User: The target is a thermonuclease family protein from Pelistega suis.

Target sequence: MKLSLLGVILIGISLSQPVHAQQFLQCKVVNVADGDTITCLENRTPHKIRLDGIDAPERKQAFGRKAQQILSARIIHKHLRIRLYNKDRYGRFIGTLYDQHQDINAWMIEQGYAWAYRKYLGEHNQHYLSLENEARQNKRGLWIDGERAIYPSDFRKQKN

Starting minibinder sequence: MTKEEKREDARDQAKITYEHFKNYGLTKEDRRIIADFVKKEDPDGYEFLMEAVAGDPNPEQFFN

Folding the sequences together gives this model.
Amino acid sequence: MKLSLLGVILIGISLSQPVHAQQFLQCKVVNVADGDTITCLENRTPHKIRLDGIDAPERKQAFGRKAQQILSARIIHKHLRIRLYNKDRYGRFIGTLYDQHQDINAWMIEQGYAWAYRKYLGEHNQHYLSLENEARQNKRGLWIDGERAIYPSDFRKQKN
Amino acid sequence: MTKEEKREDARDQAKITYEHFKNYGLTKEDRRIIADFVKKEDPDGYEFLMEAVAGDPNPEQFFN
């Protein structure tokens, strides 16, 4: 047996394709619980979706209700295409919401109603950091308070 | 969370769900599906949601 065949096979040259690279859901938004959590209907099946890579103020945190209202006004009753990544331990899909070609997760950061969630950023949404910096520099939404804004993760720690 | 804190959270969520039922163009079928989902996932929330519906000036609009 020729070694050259094994060498070619071994390197199969990492040409394997990601199996789950394009997992999408189309559904109608029927509830917006807060600035980063929605319920969406796929026909008659409800799905809870956590918006990937962003962290909105908690409901009892400053701007929490406003973030919920802004997201709801943008997407309620609309049919969205959702890029799905995984489920969390609570049964929520983690996903990116698209209205046509517009990334709604990014839009929440751009408007100043969510942070880029640094702990959960990956290759596909690293640019969320730049969008947060721009929203902060332009004092949009929650950034009108400037340096006094409290990360939702820090707010959760103070509560407990 | 304490039992009382969980119940308060359920009431807040039910209020938001009721606002979506009332103020946005959901169909009666959509509202039924959502209510059934809430009943399964959050029985306290379902109780508060149905109380809000019953207290509406026109409660028959939501599910009939």

Expert: All structures and effects discussed here are computed predictions, not measurements, and real binding may differ.

User: What does the edit I16Y do to the starting binder?

Expert: It is predicted to weaken binding greatly. The binder's I16, in the first helix, only grazes target residues including V32, A33 and Q68. With tyrosine there, the model cannot place the binder reliably, so the cause is uncertain, though the ring may be too bulky.

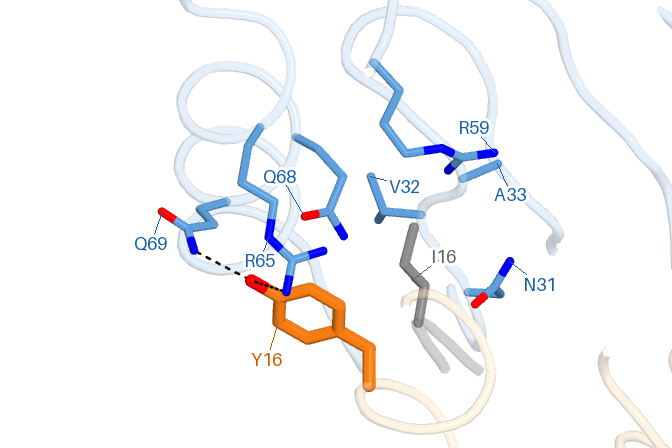
I16Y near target V32, A33, R65 and Q68, with the old side chain gray, the new one orange and target residues blue. Each close-up shows one of several predicted models, with close polar atoms joined by dashes; the text goes by what most predictions agree on, which may be fewer bonds.

User: What about D9P, Q13A and Y24R together?

Expert: This mutant is predicted to be strongly deleterious. In the starting binder, D9 forms a salt bridge with target R59, Q13 rests against target A33 and R59, and the loop residue Y24 lies against target I76. The mutant has no trustworthy bound structure. Proline may disturb the first helix, but no edit can be singled out.

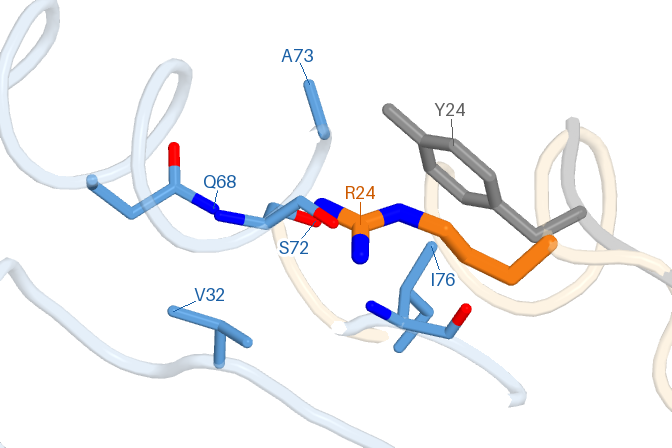
Y24R near target S72, A73 and I76, with the mutant laid onto the earlier design's pose.

User: And I16Y combined with T17Y and I34V?

Expert: A large loss of binding is predicted. The binder's Y16 hydrogen-bonds to target Q68, Y17 leans on target N31, which threonine only brushed, and V34 keeps the contact with target V30. However, the binder's H20 loses its hydrogen bonds to target N31 and S72, suggesting that the new rings displace it.

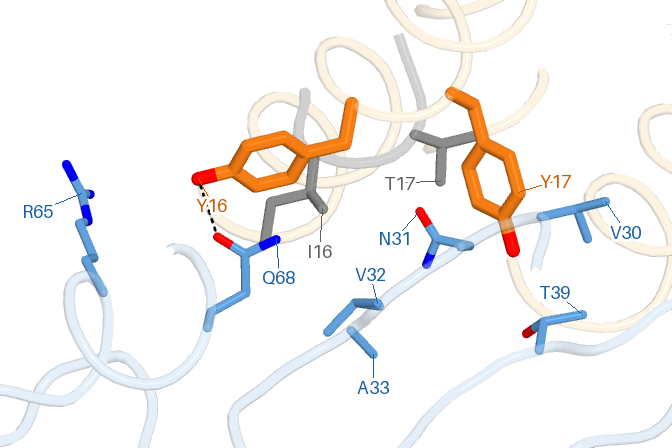
I16Y and T17Y near target N31, V32, A33 and Q68.

User: How does I33Y fare alone?

Expert: It is predicted to diminish binding sharply. The binder's I33, in the second helix, sits against target R44 and P46. Tyrosine may not fit that space, but the mutant's placement is too uncertain to tell.

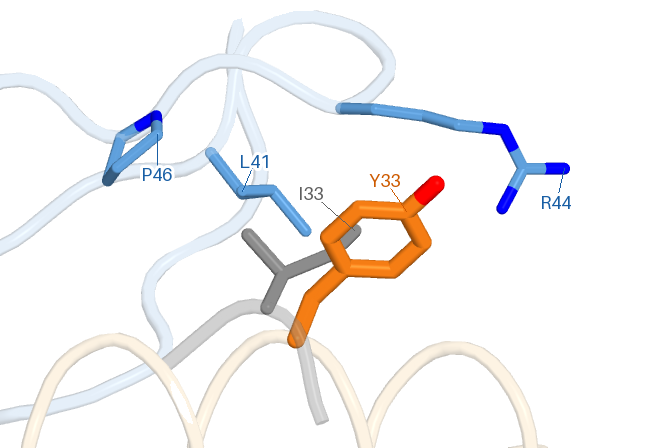
I33Y beside target L41, R44 and P46.

User: What if I33Y comes with D9E and Q13Y?

Expert: The predicted effect is again strongly deleterious. The binder's E9 keeps the salt bridge to target R59, and Y13 touches target A33 and R59, as glutamine did. Its Y33 trades target P46 for L41 and hydrogen-bonds to target R44, while the binder's E29 loses its salt bridge to R44 and F37 loses touch with target K48. Given its effect alone, I33Y could account for the loss.

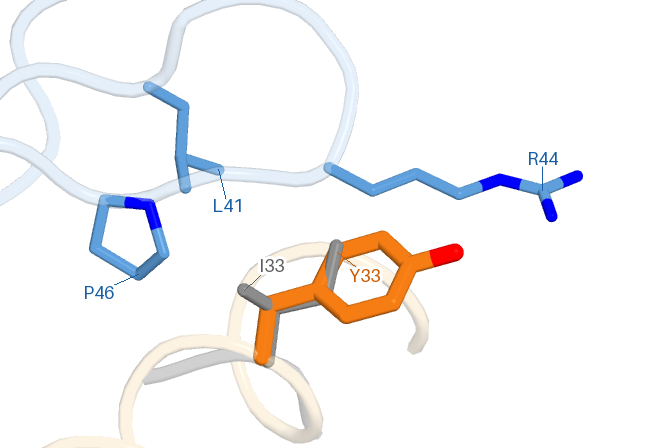
I33Y with target L41, R44 and P46.

User: What happens with Q13I, H20S and I33F?

Expert: Binding is predicted to weaken greatly. The binder's H20 normally hydrogen-bonds to target N31, S72 and the backbone of V32, a span probably too wide for serine. The mutant also replaces the glutamine against target A33 and puts another ring at binder position 33. With no dependable pose, these remain possible causes only.

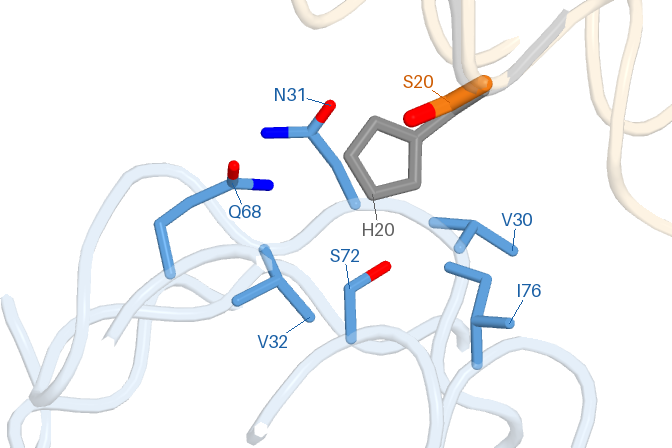
H20S near target N31, V32, S72 and I76, with the mutant laid onto the earlier design's pose.

User: What does L26K do?

Expert: It is predicted to weaken binding. The binder's L26, in the loop between the first and second helices, covers target V30. Lysine gives up that contact and merely skims target H77, and the binder's F37 loses target K48. A charged side chain seems a poor partner for the nonpolar valine.

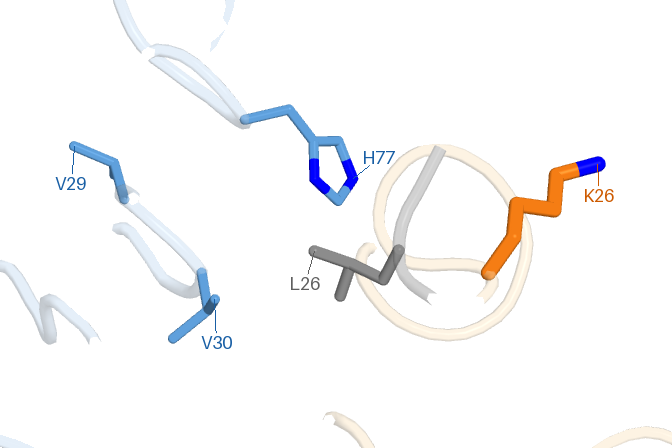
L26K near target V30 and H77.

User: How about I16L, T17S and E29D?

Expert: Together they are predicted to be deleterious. Locally, little looks amiss: the binder's L16 rests on target Q68, S17 hydrogen-bonds to target N31, and D29 keeps the salt bridge to target R44. The cost may lie elsewhere, as the binder's H20 loses its hydrogen bond to target S72 and F37 parts from target K48.

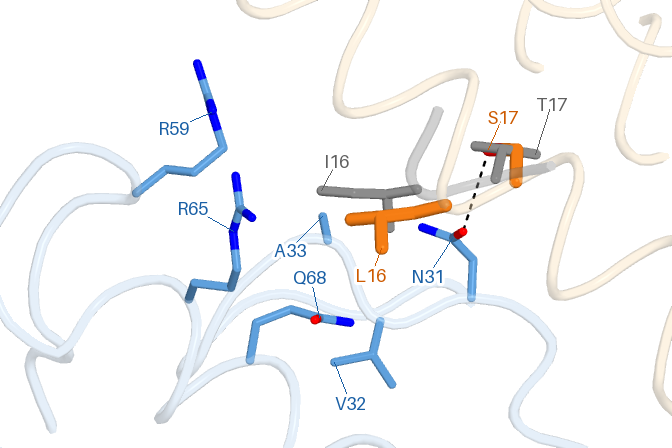
I16L and T17S near target N31, V32, A33 and Q68.

User: What about D9Y, H20Q and L26I?

Expert: This mutant is predicted to strengthen binding and becomes the best design so far, so all three edits carry forward. The binder's Y9 lies against target R59, and D12 takes up the salt bridge that D9 made. Its Q20 retains histidine's hydrogen bonds to target N31, S72 and the V32 backbone, as suits an amide that both donates and accepts. Its I26 eases off target V30 and makes a backbone hydrogen bond to target H77. Which edit helps most is unresolved.

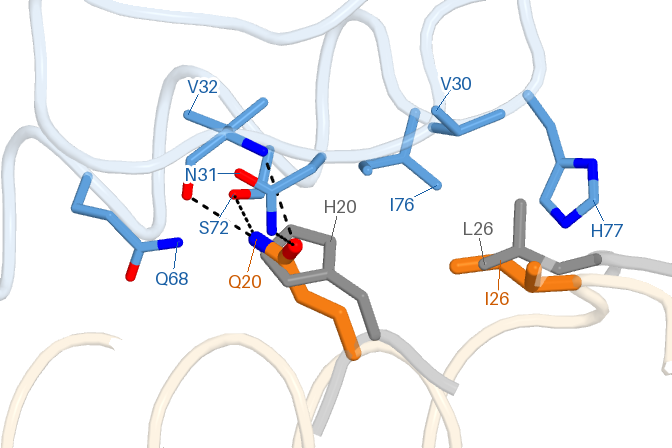
H20Q and L26I near target V30, N31, V32, S72 and H77.

User: On that design, what does D12Q do?

Expert: It is predicted to diminish binding greatly. The binder's Q12 still touches target R59, but a neutral amide cannot replace aspartate's salt bridge. The binder's E8 also loses its salt bridge to target K60, so negative charge seems important opposite this basic target loop.

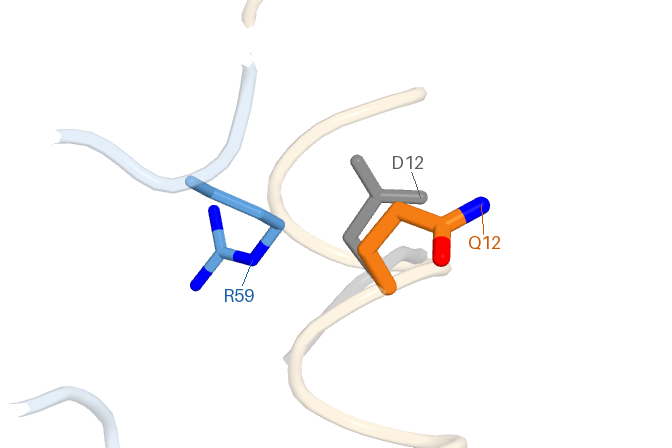
D12Q beside target R59.

User: And E8D, G25S and F37D together?

Expert: The prediction is for much weaker binding. The binder's D8 keeps the salt bridge to target K60 and adds one to R59. However, S25 lacks glycine's backbone hydrogen bond to target H77, and D37 touches target P46 but not T39, where phenylalanine covered both. The binder's Q20 also loses its hydrogen bonds to target N31 and S72. Any of these losses could outweigh the added charge pairing.

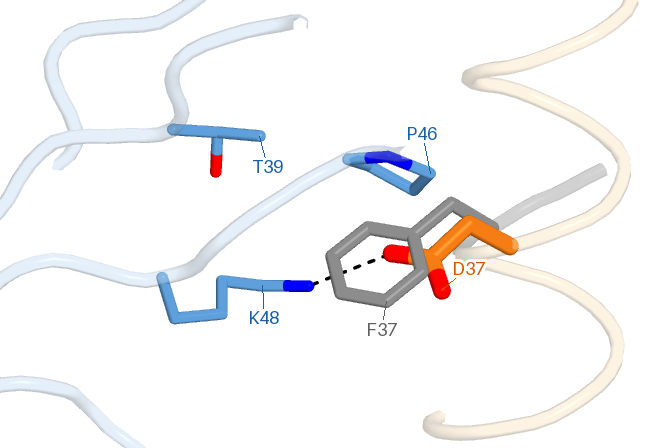
F37D near target T39, P46 and K48.

User: What does the charge reversal E19R do?

Expert: It is predicted to be deleterious. The binder's E19, in the first helix, forms a salt bridge with target R65. Arginine finds no lasting partner and is probably repelled by the like charge. The binder's I26 gains contact with target V30, evidently without compensating.

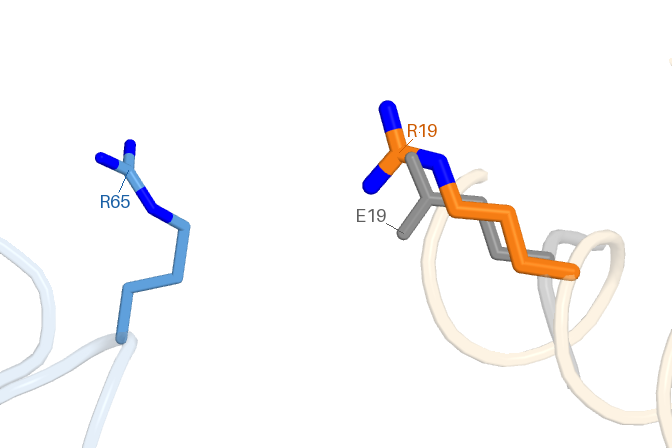
E19R near target R65.

User: How does D12N compare with the best design so far?

Expert: Binding is predicted to weaken, though less than with D12Q. The binder's N12 stays against target R59 without a salt bridge, and Y9 loses its contact with that arginine. Asparagine has nearly aspartate's shape, which points to charge as the missing property.

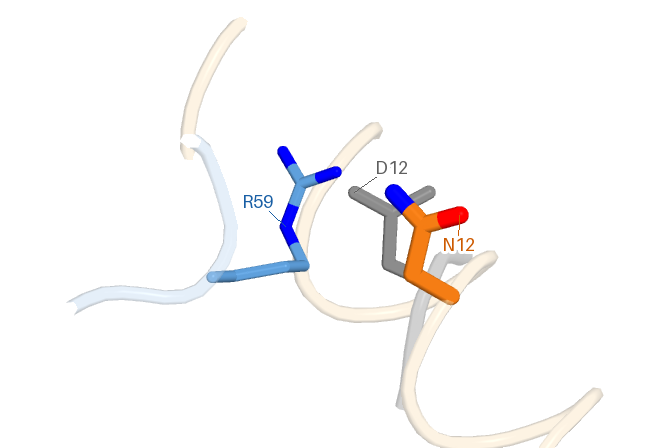
D12N beside target R59.

User: What about E29V?

Expert: It is predicted to be neutral, and the best design so far keeps its glutamate. The binder's E29, in the second helix, forms a salt bridge with target R44, which valine hardly reaches. That pair appears dispensable, perhaps because surrounding water offsets much of its benefit.

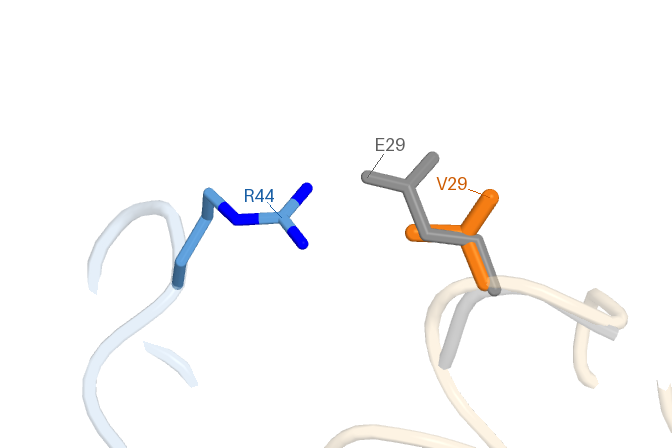
E29V near target R44.

User: And I26L, E29A and F37Y?

Expert: This mutant is predicted to be strongly deleterious. The binder's L26 touches target V30 and H77 but loses the backbone hydrogen bond to H77. Its A29 gives up target R44, and Y37 keeps target P46 but leaves T39. Since E29V is tolerated, the other two edits are likelier causes, though neither is isolated.

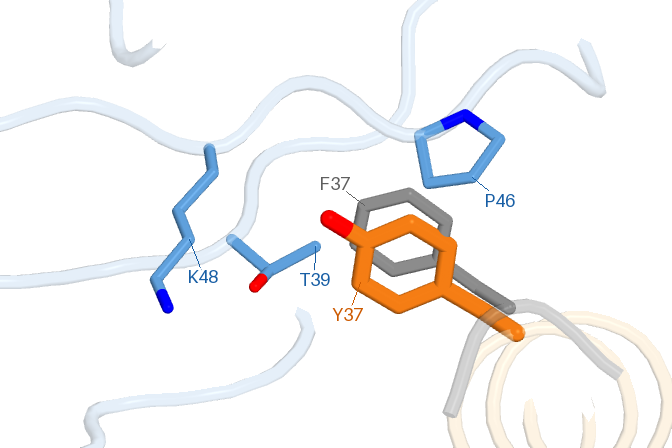
F37Y near target T39, P46 and K48.

User: What if I26L comes with T17I and D42S?

Expert: These edits are predicted to diminish binding. This time the binder's L26 touches target V30 and keeps the backbone hydrogen bond to target H77, while binder position 42 stays off the interface either way. Isoleucine at binder position 17 cannot make threonine's hydrogen bond to target N31, and the binder's Q20 loses its bond to target S72. Those polar losses offer a plausible explanation.

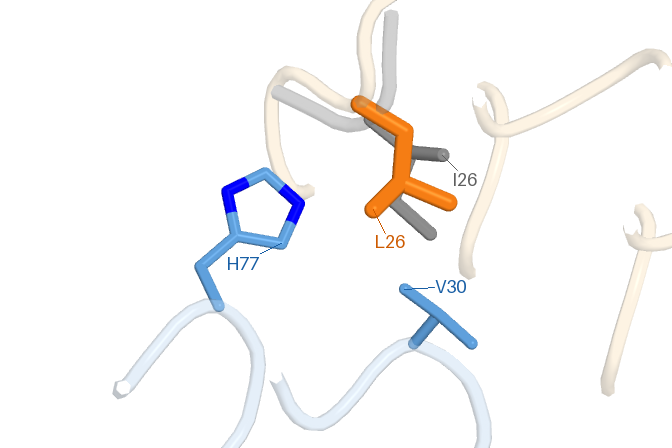
I26L near target V30 and H77.

User: What does I16Y do on the best design so far?

Expert: As on the starting binder, it is predicted to weaken binding greatly. The binder's Y16 hydrogen-bonds to target R65 and presses against R65 and Q68, where isoleucine made only glancing contacts. Meanwhile the binder's I33 loses target L41. The contacts do not readily explain so large a drop, though the ring may shift how the binder sits.

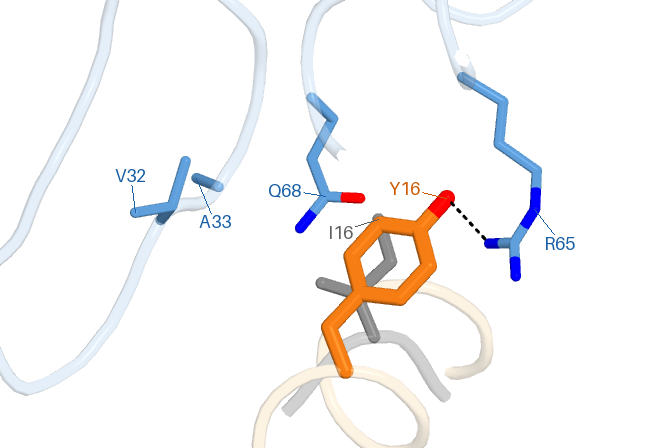
I16Y near target V32, A33, R65 and Q68.

User: What about I34F?

Expert: It is predicted to boost binding, and this mutant becomes the best design so far. In the second helix, the binder's I34 reached only target V30, whereas phenylalanine spreads across target V30, N31 and T39. The binder's I26 also settles against target V30 and I76. The ring seems to fill available space over the target's strands.

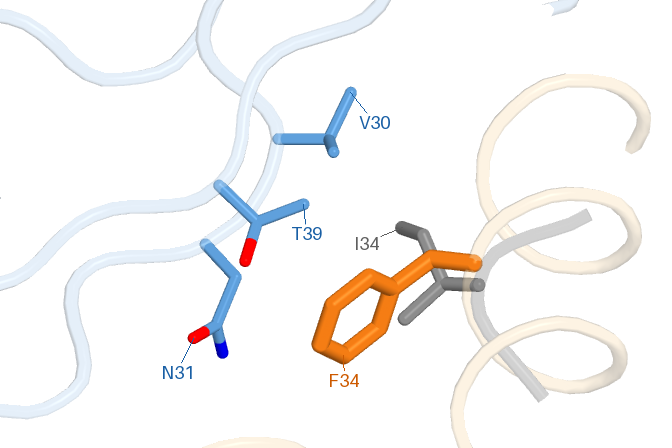
I34F near target V30, N31 and T39.

User: Which design is best overall?

Expert: The one carrying D9Y, H20Q, L26I and I34F. It is predicted to bind far more strongly than the starting binder, with a confidently modelled interface.

Final sequence: MTKEEKREYARDQAKITYEQFKNYGITKEDRRIFADFVKKEDPDGYEFLMEAVAGDPNPEQFFN

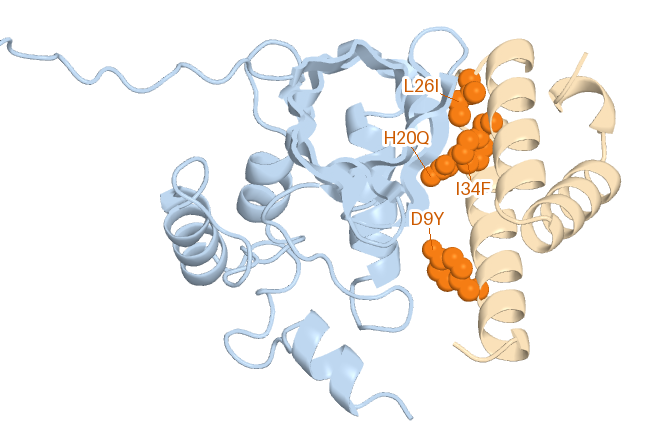
The whole final complex, with the target pale blue, the binder pale orange and side chains that differ from the start as orange spheres.

User: What does this target want from a binder?

Expert: The predictions favor acidic side chains along the first helix, especially the binder's D12 opposite target R59 and E19 opposite target R65, with E8 pairing with target K60. Binder Y9 fits against R59, though its own contribution is untested. In the second helix, D30 pairs with target K28, while the salt bridge from binder position 29 appears optional.

In the middle, they favor hydrogen-bonding side chains: the binder's Q20 linking target N31, S72 and the V32 backbone, and T17 meeting target N31. In the binder's loop, the favored design keeps G25 with its backbone bonded to target H77, and Y24 against target I76.

Over target V30, T39, L41 and P46, they favor nonpolar side chains of the right size: the binder's I26, I33, F34 and F37. The clearest single gain comes from the ring at position 34.

They disfavor tyrosine at binder positions 16 and 33, even when it adds contacts, as well as lysine at 26, arginine at 19 and neutral amides at 12. Combinations that replace the binder's F37 or break the hydrogen bond from position 20 to target S72 are also predicted to weaken binding.